Scientist: The target is a cupin from Ignavibacteriota, with this sequence: MYKVINVNNRIENGLEKEVKVLFENSRAEIALLTLRKNKTLVSHEVNVPIVIQCIAGIGELIIENGIEKKKLSLLPRTIIALEANVLHSIVSKPSVSLLLLKLSNAK

The starting minibinder is: SSEELARALIRALEGDEEEFAKLREILRELFEGKDEVTQVIDEDPDDEEFAAQLVVMMLSNIAPLVGPEERAEVREQAKALFRFLRRVLS

Predicted starting complex, target first:
Amino acid sequence: MYKVINVNNRIENGLEKEVKVLFENSRAEIALLTLRKNKTLVSHEVNVPIVIQCIAGIGELIIENGIEKKKLSLLPRTIIALEANVLHSIVSKPSVSLLLLKLSNAK
Amino acid sequence: SSEELARALIRALEGDEEEFAKLREILRELFEGKDEVTQVIDEDPDDEEFAAQLVVMMLSNIAPLVGPEERAEVREQAKALFRFLRRVLS
Repeated sequence: MYKVINVNNRIENGLEKEVKVLFENSRAEIALLTLRKNKTLVSHEVNVPIVIQCIAGIGELIIENGIEKKKLSLLPRTIIALEANVLHSIVSKPSVSLLLLKLSNAK
Repeated sequence: SSEELARALIRALEGDEEEFAKLREILRELFEGKDEVTQVIDEDPDDEEFAAQLVVMMLSNIAPLVGPEERAEVREQAKALFRFLRRVLS
């Protein structure tokens, strides 16, 4: 049995933060996150490993490592994997669409 | 089918760059020029197949954007991503 996932390569008008869950099972959640109007998704962490892929637009991922901040550009083709509990924030410049994989292994 | 592409990915990452280039060409032909990328993921694949399906999905999203000079980098990124996913999904 299978599920069809459709990913739009364009950013259309909409809310400053929009989340659409595309797929979910016991091992992973796949969502499309769109940030608009220079929105900042403030620093946070997720208790599972995640993968971020920039689908469209331009943004910045800010990874906090103690007293340092590492800034990574989010451009189409960018793929970044984060271990669980890595503090990060995301800024759209001005809009960015990201595929987010949250890898919750319930074994 | 997604199962065939997942198995092709595993072979391409275990093989040489030419096997990966064949996979990339298949993905480019399937998705080039499309505004929306459609993927099929099995609901209950085993861990290795699921990891491979996820990598195929992510490569499909960028296939039209990868030129000849990015091939080796993308292959190394795909290998690193596959290893990461296999580890965290197992």

Colleague: All structures and outcomes here come from computed predictions of the interface, not from measurements.

Scientist: What does p.Val37Thr + p.Met57Leu + p.Met58Leu do, in the binder's strand and third helix?

Colleague: The modelled interface improves, and this design becomes the reference on which further mutations are made. Thr37 keeps valine's backbone hydrogen bond to target Val7. Leu57 still meets target Leu99 but lets go of Ile30 and Leu101, while Leu58 keeps target Val51, Gln53 and Leu101 and loses Ile79. Leucine is less flexible than methionine and may cost less to order, but the shrinking contacts don't explain the gain.

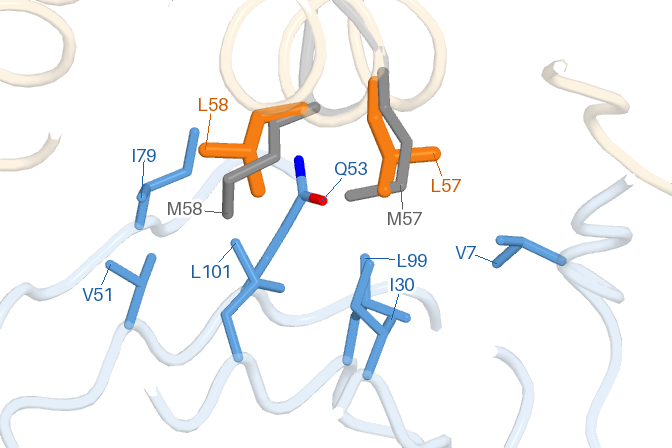
Binder mutations p.Met57Leu + p.Met58Leu, with old side chains gray, new ones orange, and target residues including Ile30, Val51, Gln53, Leu99 and Leu101 blue. Dashes in these pictures mark polar contacts in a single prediction; the discussion ignores those that don't recur across predictions.

Scientist: What about p.Glu36His + p.Gln39Ala, both in the strand?

Colleague: This design is predicted to bind better, so both carry forward. Glu36 rests against target Asn6, whereas His36 only grazes the stretch from Asn6 to Asn9. Ala39 pairs with target Ile5 through the backbone, just as glutamine does. That pairing needs no long side chain, though the source of the improvement is unclear.

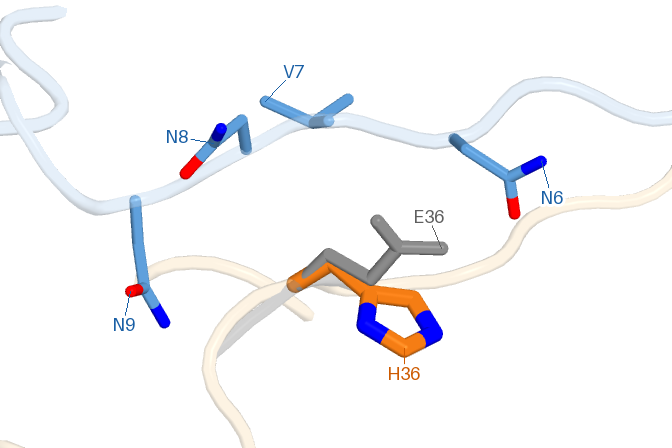
Binder mutation p.Glu36His beside target Asn6, Val7, Asn8 and Asn9.

Scientist: And p.Ala39Glu + p.Asn61His + p.Leu81Met, across the strand and the third and fourth helices?

Colleague: The modelled interface deteriorates, and the reference stands. Asn61 hydrogen-bonds to target Gln53; His61 still touches that residue but bonds to target Asn9 instead and reaches Val7. Glu39 keeps the backbone pairing, and Met81 trades target Ile79 for Val51. Losing the Gln53 bond is a plausible cause, although the bond from binder Thr38 to target Asn6 also disappears.

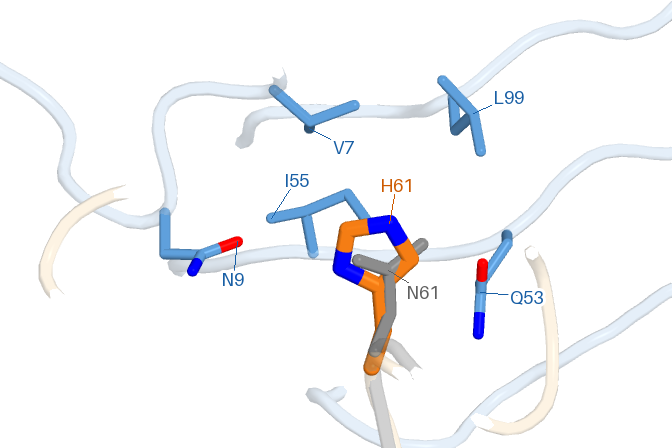
Binder mutation p.Asn61His with target Val7, Asn9, Gln53 and Ile55.

Scientist: How does p.Val56Ala + p.Asn61Leu + p.Gly67Glu fare, in the third helix and the following loop?

Colleague: It is predicted to bind far worse and is dropped. Leu61 lies against target Val7, Gln53 and Ile55, but its hydrocarbon side chain cannot hydrogen-bond to Gln53. That again suggests asparagine's amide matters. Binder positions 56 and 67 have no lasting contact with the target before or after, though they could affect the binder's own fold.

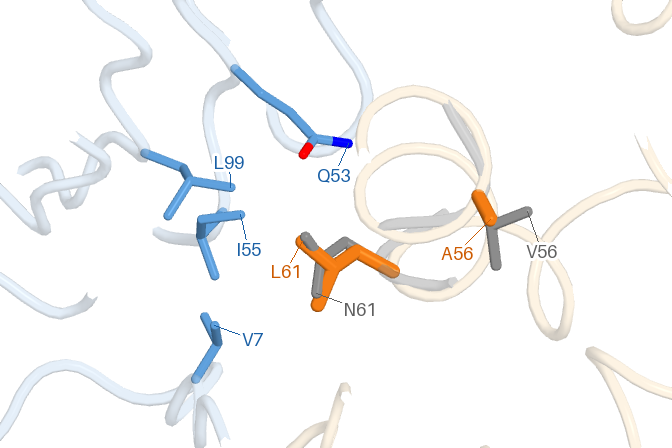
Binder mutations p.Val56Ala + p.Asn61Leu with target Val7, Gln53, Ile55 and Leu99.

Scientist: What happens with p.Thr38Val + p.Leu65Glu, in the strand and third helix?

Colleague: The modelled interface deteriorates sharply, so neither is kept. Valine has threonine's shape without the hydroxyl, and the hydrogen bond to target Asn6 goes. Leu65 sits against target Pro76 and Arg77; Glu65 gains a salt bridge and a backbone hydrogen bond with Arg77 but leaves Pro76. These polar links apparently cannot make up for the lost hydroxyl, the lost nonpolar cover, or both.

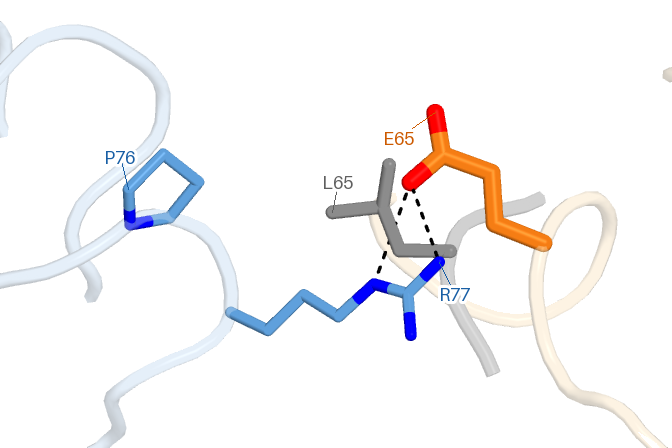
Binder mutation p.Leu65Glu beside target Pro76 and Arg77.

Scientist: What of smaller side chains in the strand and fourth helix, p.Val40Ala + p.Leu81Val + p.Phe84Thr?

Colleague: Predicted binding is about the same, and the reference stays. Ala40 still meets target Tyr2, Val81 only brushes target Ile79, and Thr84 gives up phenylalanine's contacts with target Pro49, Val51 and Ala81. That much packing can go with little effect suggests this patch is not decisive.

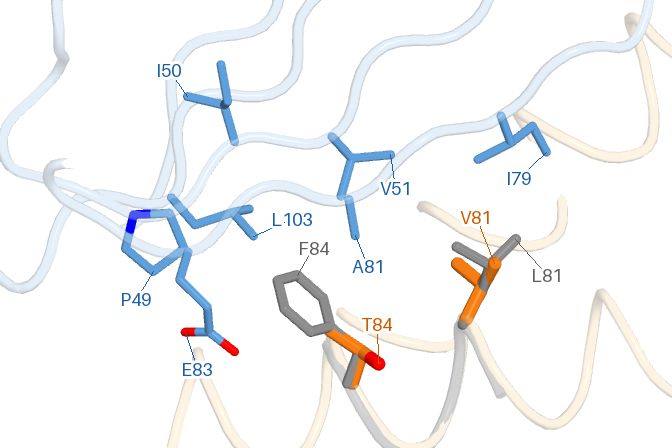
Binder mutations p.Leu81Val + p.Phe84Thr with target Pro49, Val51, Ile79 and Ala81.

Scientist: And p.Pro45Ala alone, in the loop after the strand?

Colleague: The modelled interface improves, making this the reference. Alanine keeps proline's backbone hydrogen bond to target Arg27, and the gains appear nearby. Binder Asp42 now meets target Tyr2, while binder Glu43 forms a salt bridge with target Lys3 and lies against Phe23. Removing proline's ring probably frees the loop to settle against the target.

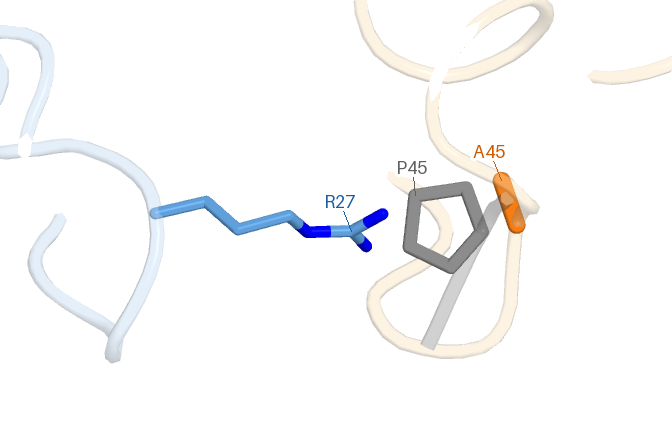
Binder mutation p.Pro45Ala beside target Arg27.

Scientist: What comes of p.Arg24Met + p.Asp42Asn + p.Pro64Gln, in the second helix, strand and third helix?

Colleague: It is predicted to bind better, and all three join the reference. Asn42 touches target Tyr2 as aspartate does, and binder positions 24 and 64 stay off the interface. Target Arg77 switches its salt bridge from binder Glu70 to Glu73 and loses contact with binder Val66. Replacing a helical proline may let the helices adjust, but no mutation can be credited separately.

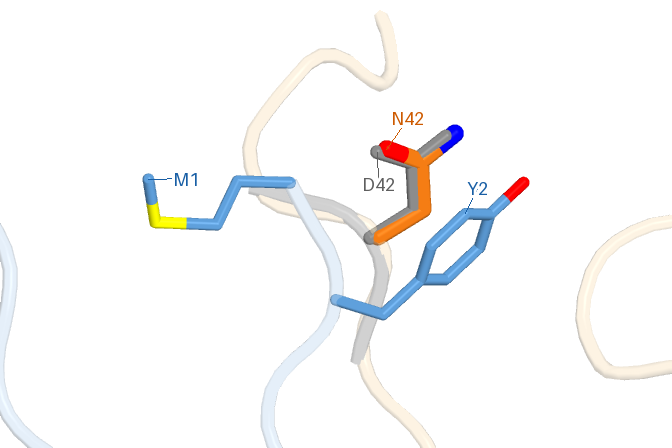
Binder mutation p.Asp42Asn with target Met1 and Tyr2.

Scientist: How about p.His36Glu + p.Ala39Val + p.Leu57Met, which restores two starting residues?

Colleague: The modelled interface holds level, so the reference is unchanged. Glu36 regains target Asn6, and Val39 keeps the backbone bond to target Ile5. Met57 reaches beyond target Leu99 to Ile5, Ile30 and Leu101. Broader contact does not by itself mean better predicted binding.

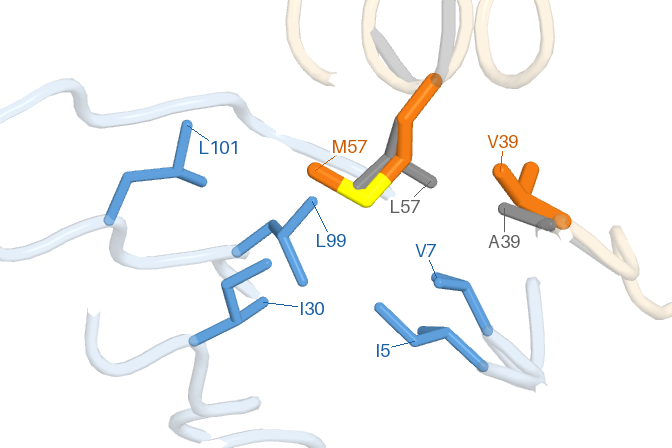
Binder mutations p.Ala39Val + p.Leu57Met with target Ile5, Ile30, Leu99 and Leu101.

Scientist: What does the charge reversal p.Glu3Arg do in the first helix?

Colleague: It makes little predicted difference and is not adopted. Glu3 touches and hydrogen-bonds to target Tyr2, whereas Arg3 finds no consistent partner on the target. Since this mutation comes alone, that bond looks dispensable.

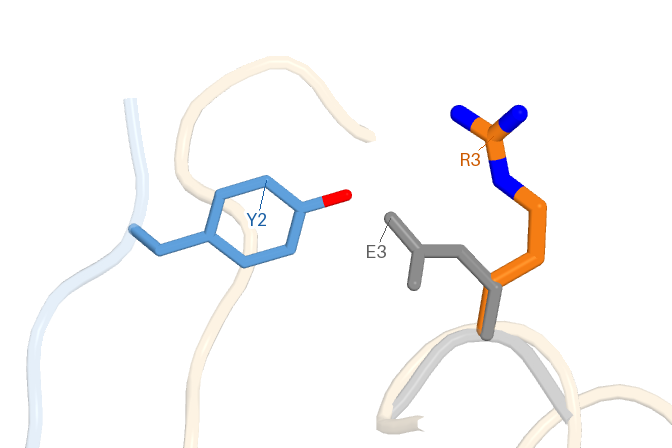
Binder mutation p.Glu3Arg with target Tyr2.

Scientist: And p.His36Asn, back in the strand?

Colleague: Predicted binding hardly moves, and His36 stays. Both side chains merely skim target Asn6 through Asn9, which may be why this position accepts different polar residues.

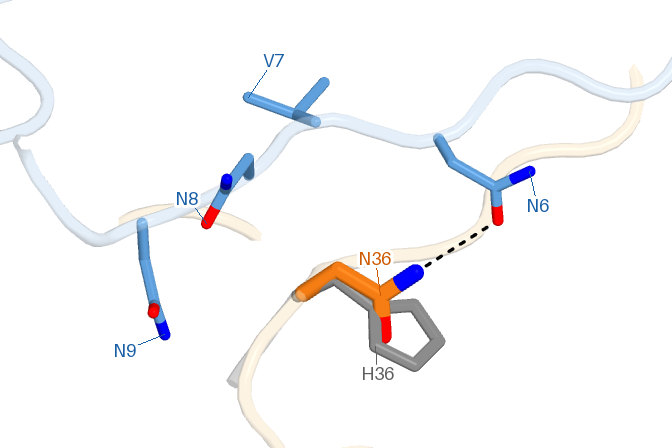
Binder mutation p.His36Asn alongside target Asn6, Val7, Asn8 and Asn9.

Scientist: What about p.Leu58Asn + p.Ser90Gln, in the third helix and at the binder's C terminus?

Colleague: The modelled interface is comparable, and neither is retained. Asn58 loses leucine's nonpolar contacts with target Val51, Ile79 and Leu101, but adds a side-chain hydrogen bond to Gln53, which may compensate. Gln90 keeps serine's backbone bond to target Asn105.

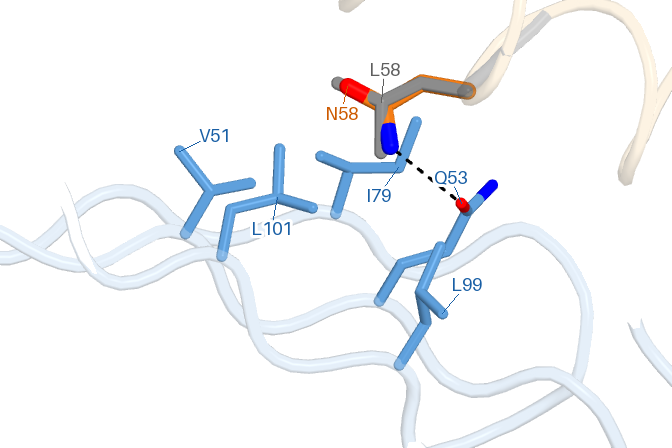
Binder mutation p.Leu58Asn with target Val51, Gln53, Ile79 and Leu101.

Scientist: How does p.Thr37Val + p.Leu58Met + p.Ile62Met compare, in the strand and third helix?

Colleague: It is predicted to bind about as well as the reference, which stays. Val37 preserves the backbone pairing with target Val7. Met58 keeps target Val51, Gln53 and Ile79 but loses Leu101, and Met62 leans on target Arg77 as isoleucine does. These swaps roughly conserve size and seem to fill the same roles.

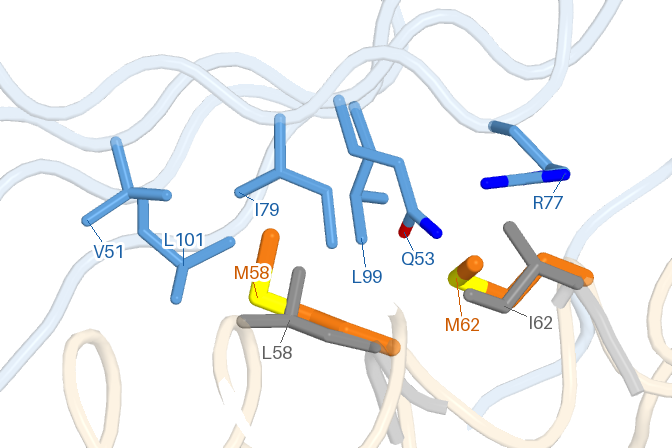
Binder mutations p.Leu58Met + p.Ile62Met with target Val51, Gln53, Arg77, Ile79 and Leu101.

Scientist: And p.Glu43Lys + p.Glu73Asn + p.Phe84Ile, in the loop after the strand and the fourth helix?

Colleague: Predicted binding is worse, so the design is set aside. Lys43 keeps the backbone bonds to target Met1 and Arg27, but replaces the salt bridge to target Lys3 with a pair of like charges. Asn73 loses the bridge to target Arg77, and Ile84 leaves the target's Pro49 patch. An earlier design tolerates losing Phe84, so the charge changes are the likelier cause.

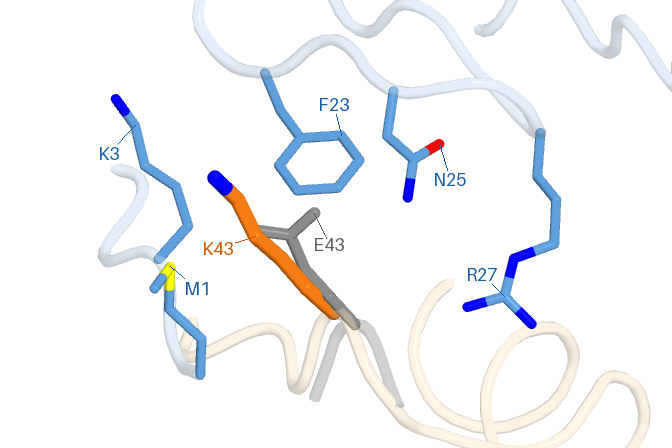
Binder mutation p.Glu43Lys with target Met1, Lys3, Phe23 and Arg27.

Scientist: What does p.Asp44Leu do in that loop?

Colleague: The modelled interface is essentially unchanged, and Asp44 remains. Aspartate hydrogen-bonds to the backbone of target Met1, while leucine makes only glancing contact with Met1 and Arg27. The bond appears to contribute little.

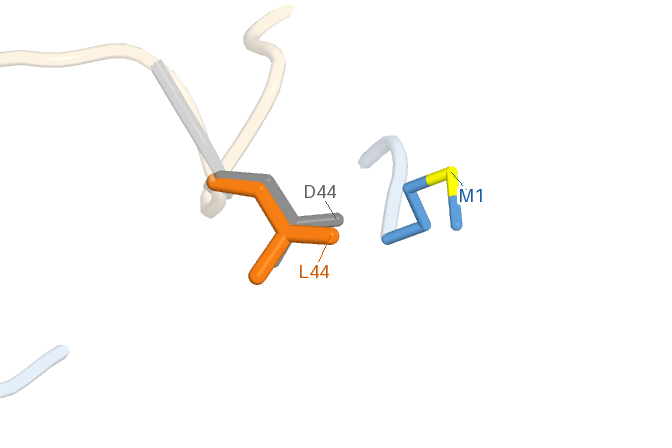
Binder mutation p.Asp44Leu beside target Met1.

Scientist: And p.Glu73Gln on its own, in the fourth helix?

Colleague: Predicted binding is much the same, so the reference keeps Glu73. Neutral glutamine loses the salt bridge and scarcely reaches target Arg77. That bridge therefore seems optional, which points toward p.Glu43Lys in the earlier triple mutation, without isolating it.

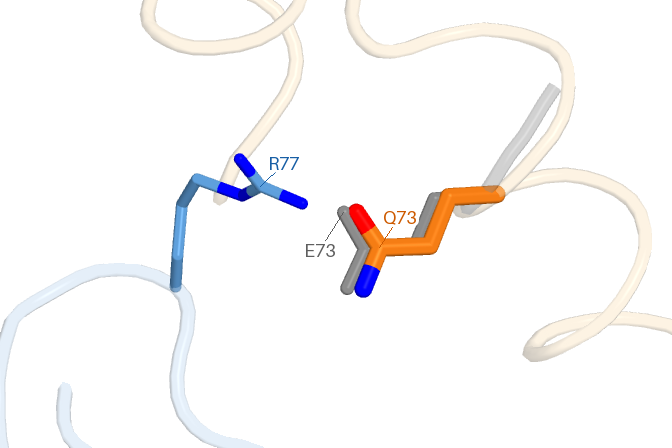
Binder mutation p.Glu73Gln beside target Arg77.

Scientist: Which design is best overall?

Colleague: The one carrying p.Arg24Met + p.Glu36His + p.Val37Thr + p.Gln39Ala + p.Asp42Asn + p.Pro45Ala + p.Met57Leu + p.Met58Leu + p.Pro64Gln. It is predicted to bind far better than the start, with a confidently modelled interface. Its sequence is: SSEELARALIRALEGDEEEFAKLMEILRELFEGKDHTTAVINEDADDEEFAAQLVVLLLSNIAQLVGPEERAEVREQAKALFRFLRRVLS

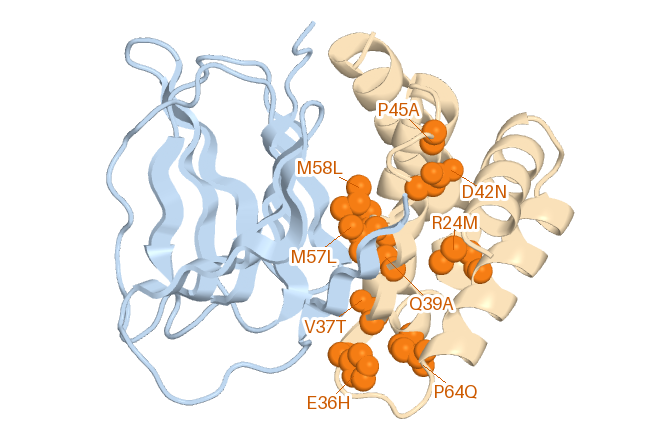
The whole final complex, with the target pale blue, the binder pale orange and side chains that differ from the start as orange spheres.

Scientist: So what does this target want from a binder?

Colleague: The predictions favor a strand and flanking loops whose backbone, at binder positions 35, 37, 39, 41 and 43, pairs with target Asn9, Val7, Ile5, Lys3 and Met1. Side chains at binder positions 37 and 39 can vary without breaking that pairing. Just beyond it, alanine in place of proline at 45 is the only gain traced to a single mutation.

The third helix supplies nonpolar cover, with Phe50 against target Phe23, Leu54 against target Leu101 and Leu57 against target Leu99, though the first two are never varied. Leucine or methionine suits binder positions 57 and 58, and 58 also tolerates asparagine.

Designs with several mutations suggest, less firmly, keeping Asn61 for its bond to target Gln53, the Thr38 hydroxyl for target Asn6, nonpolar Leu65 beside target Pro76, and acidic Glu43 facing target Lys3. The side-chain bonds of binder Glu3, Asp44 and Glu73 each look expendable. The predictions favor avoiding histidine or leucine at binder position 61, valine at 38, an acid at 65 and a positive charge at 43, even where the replacement offers new contacts.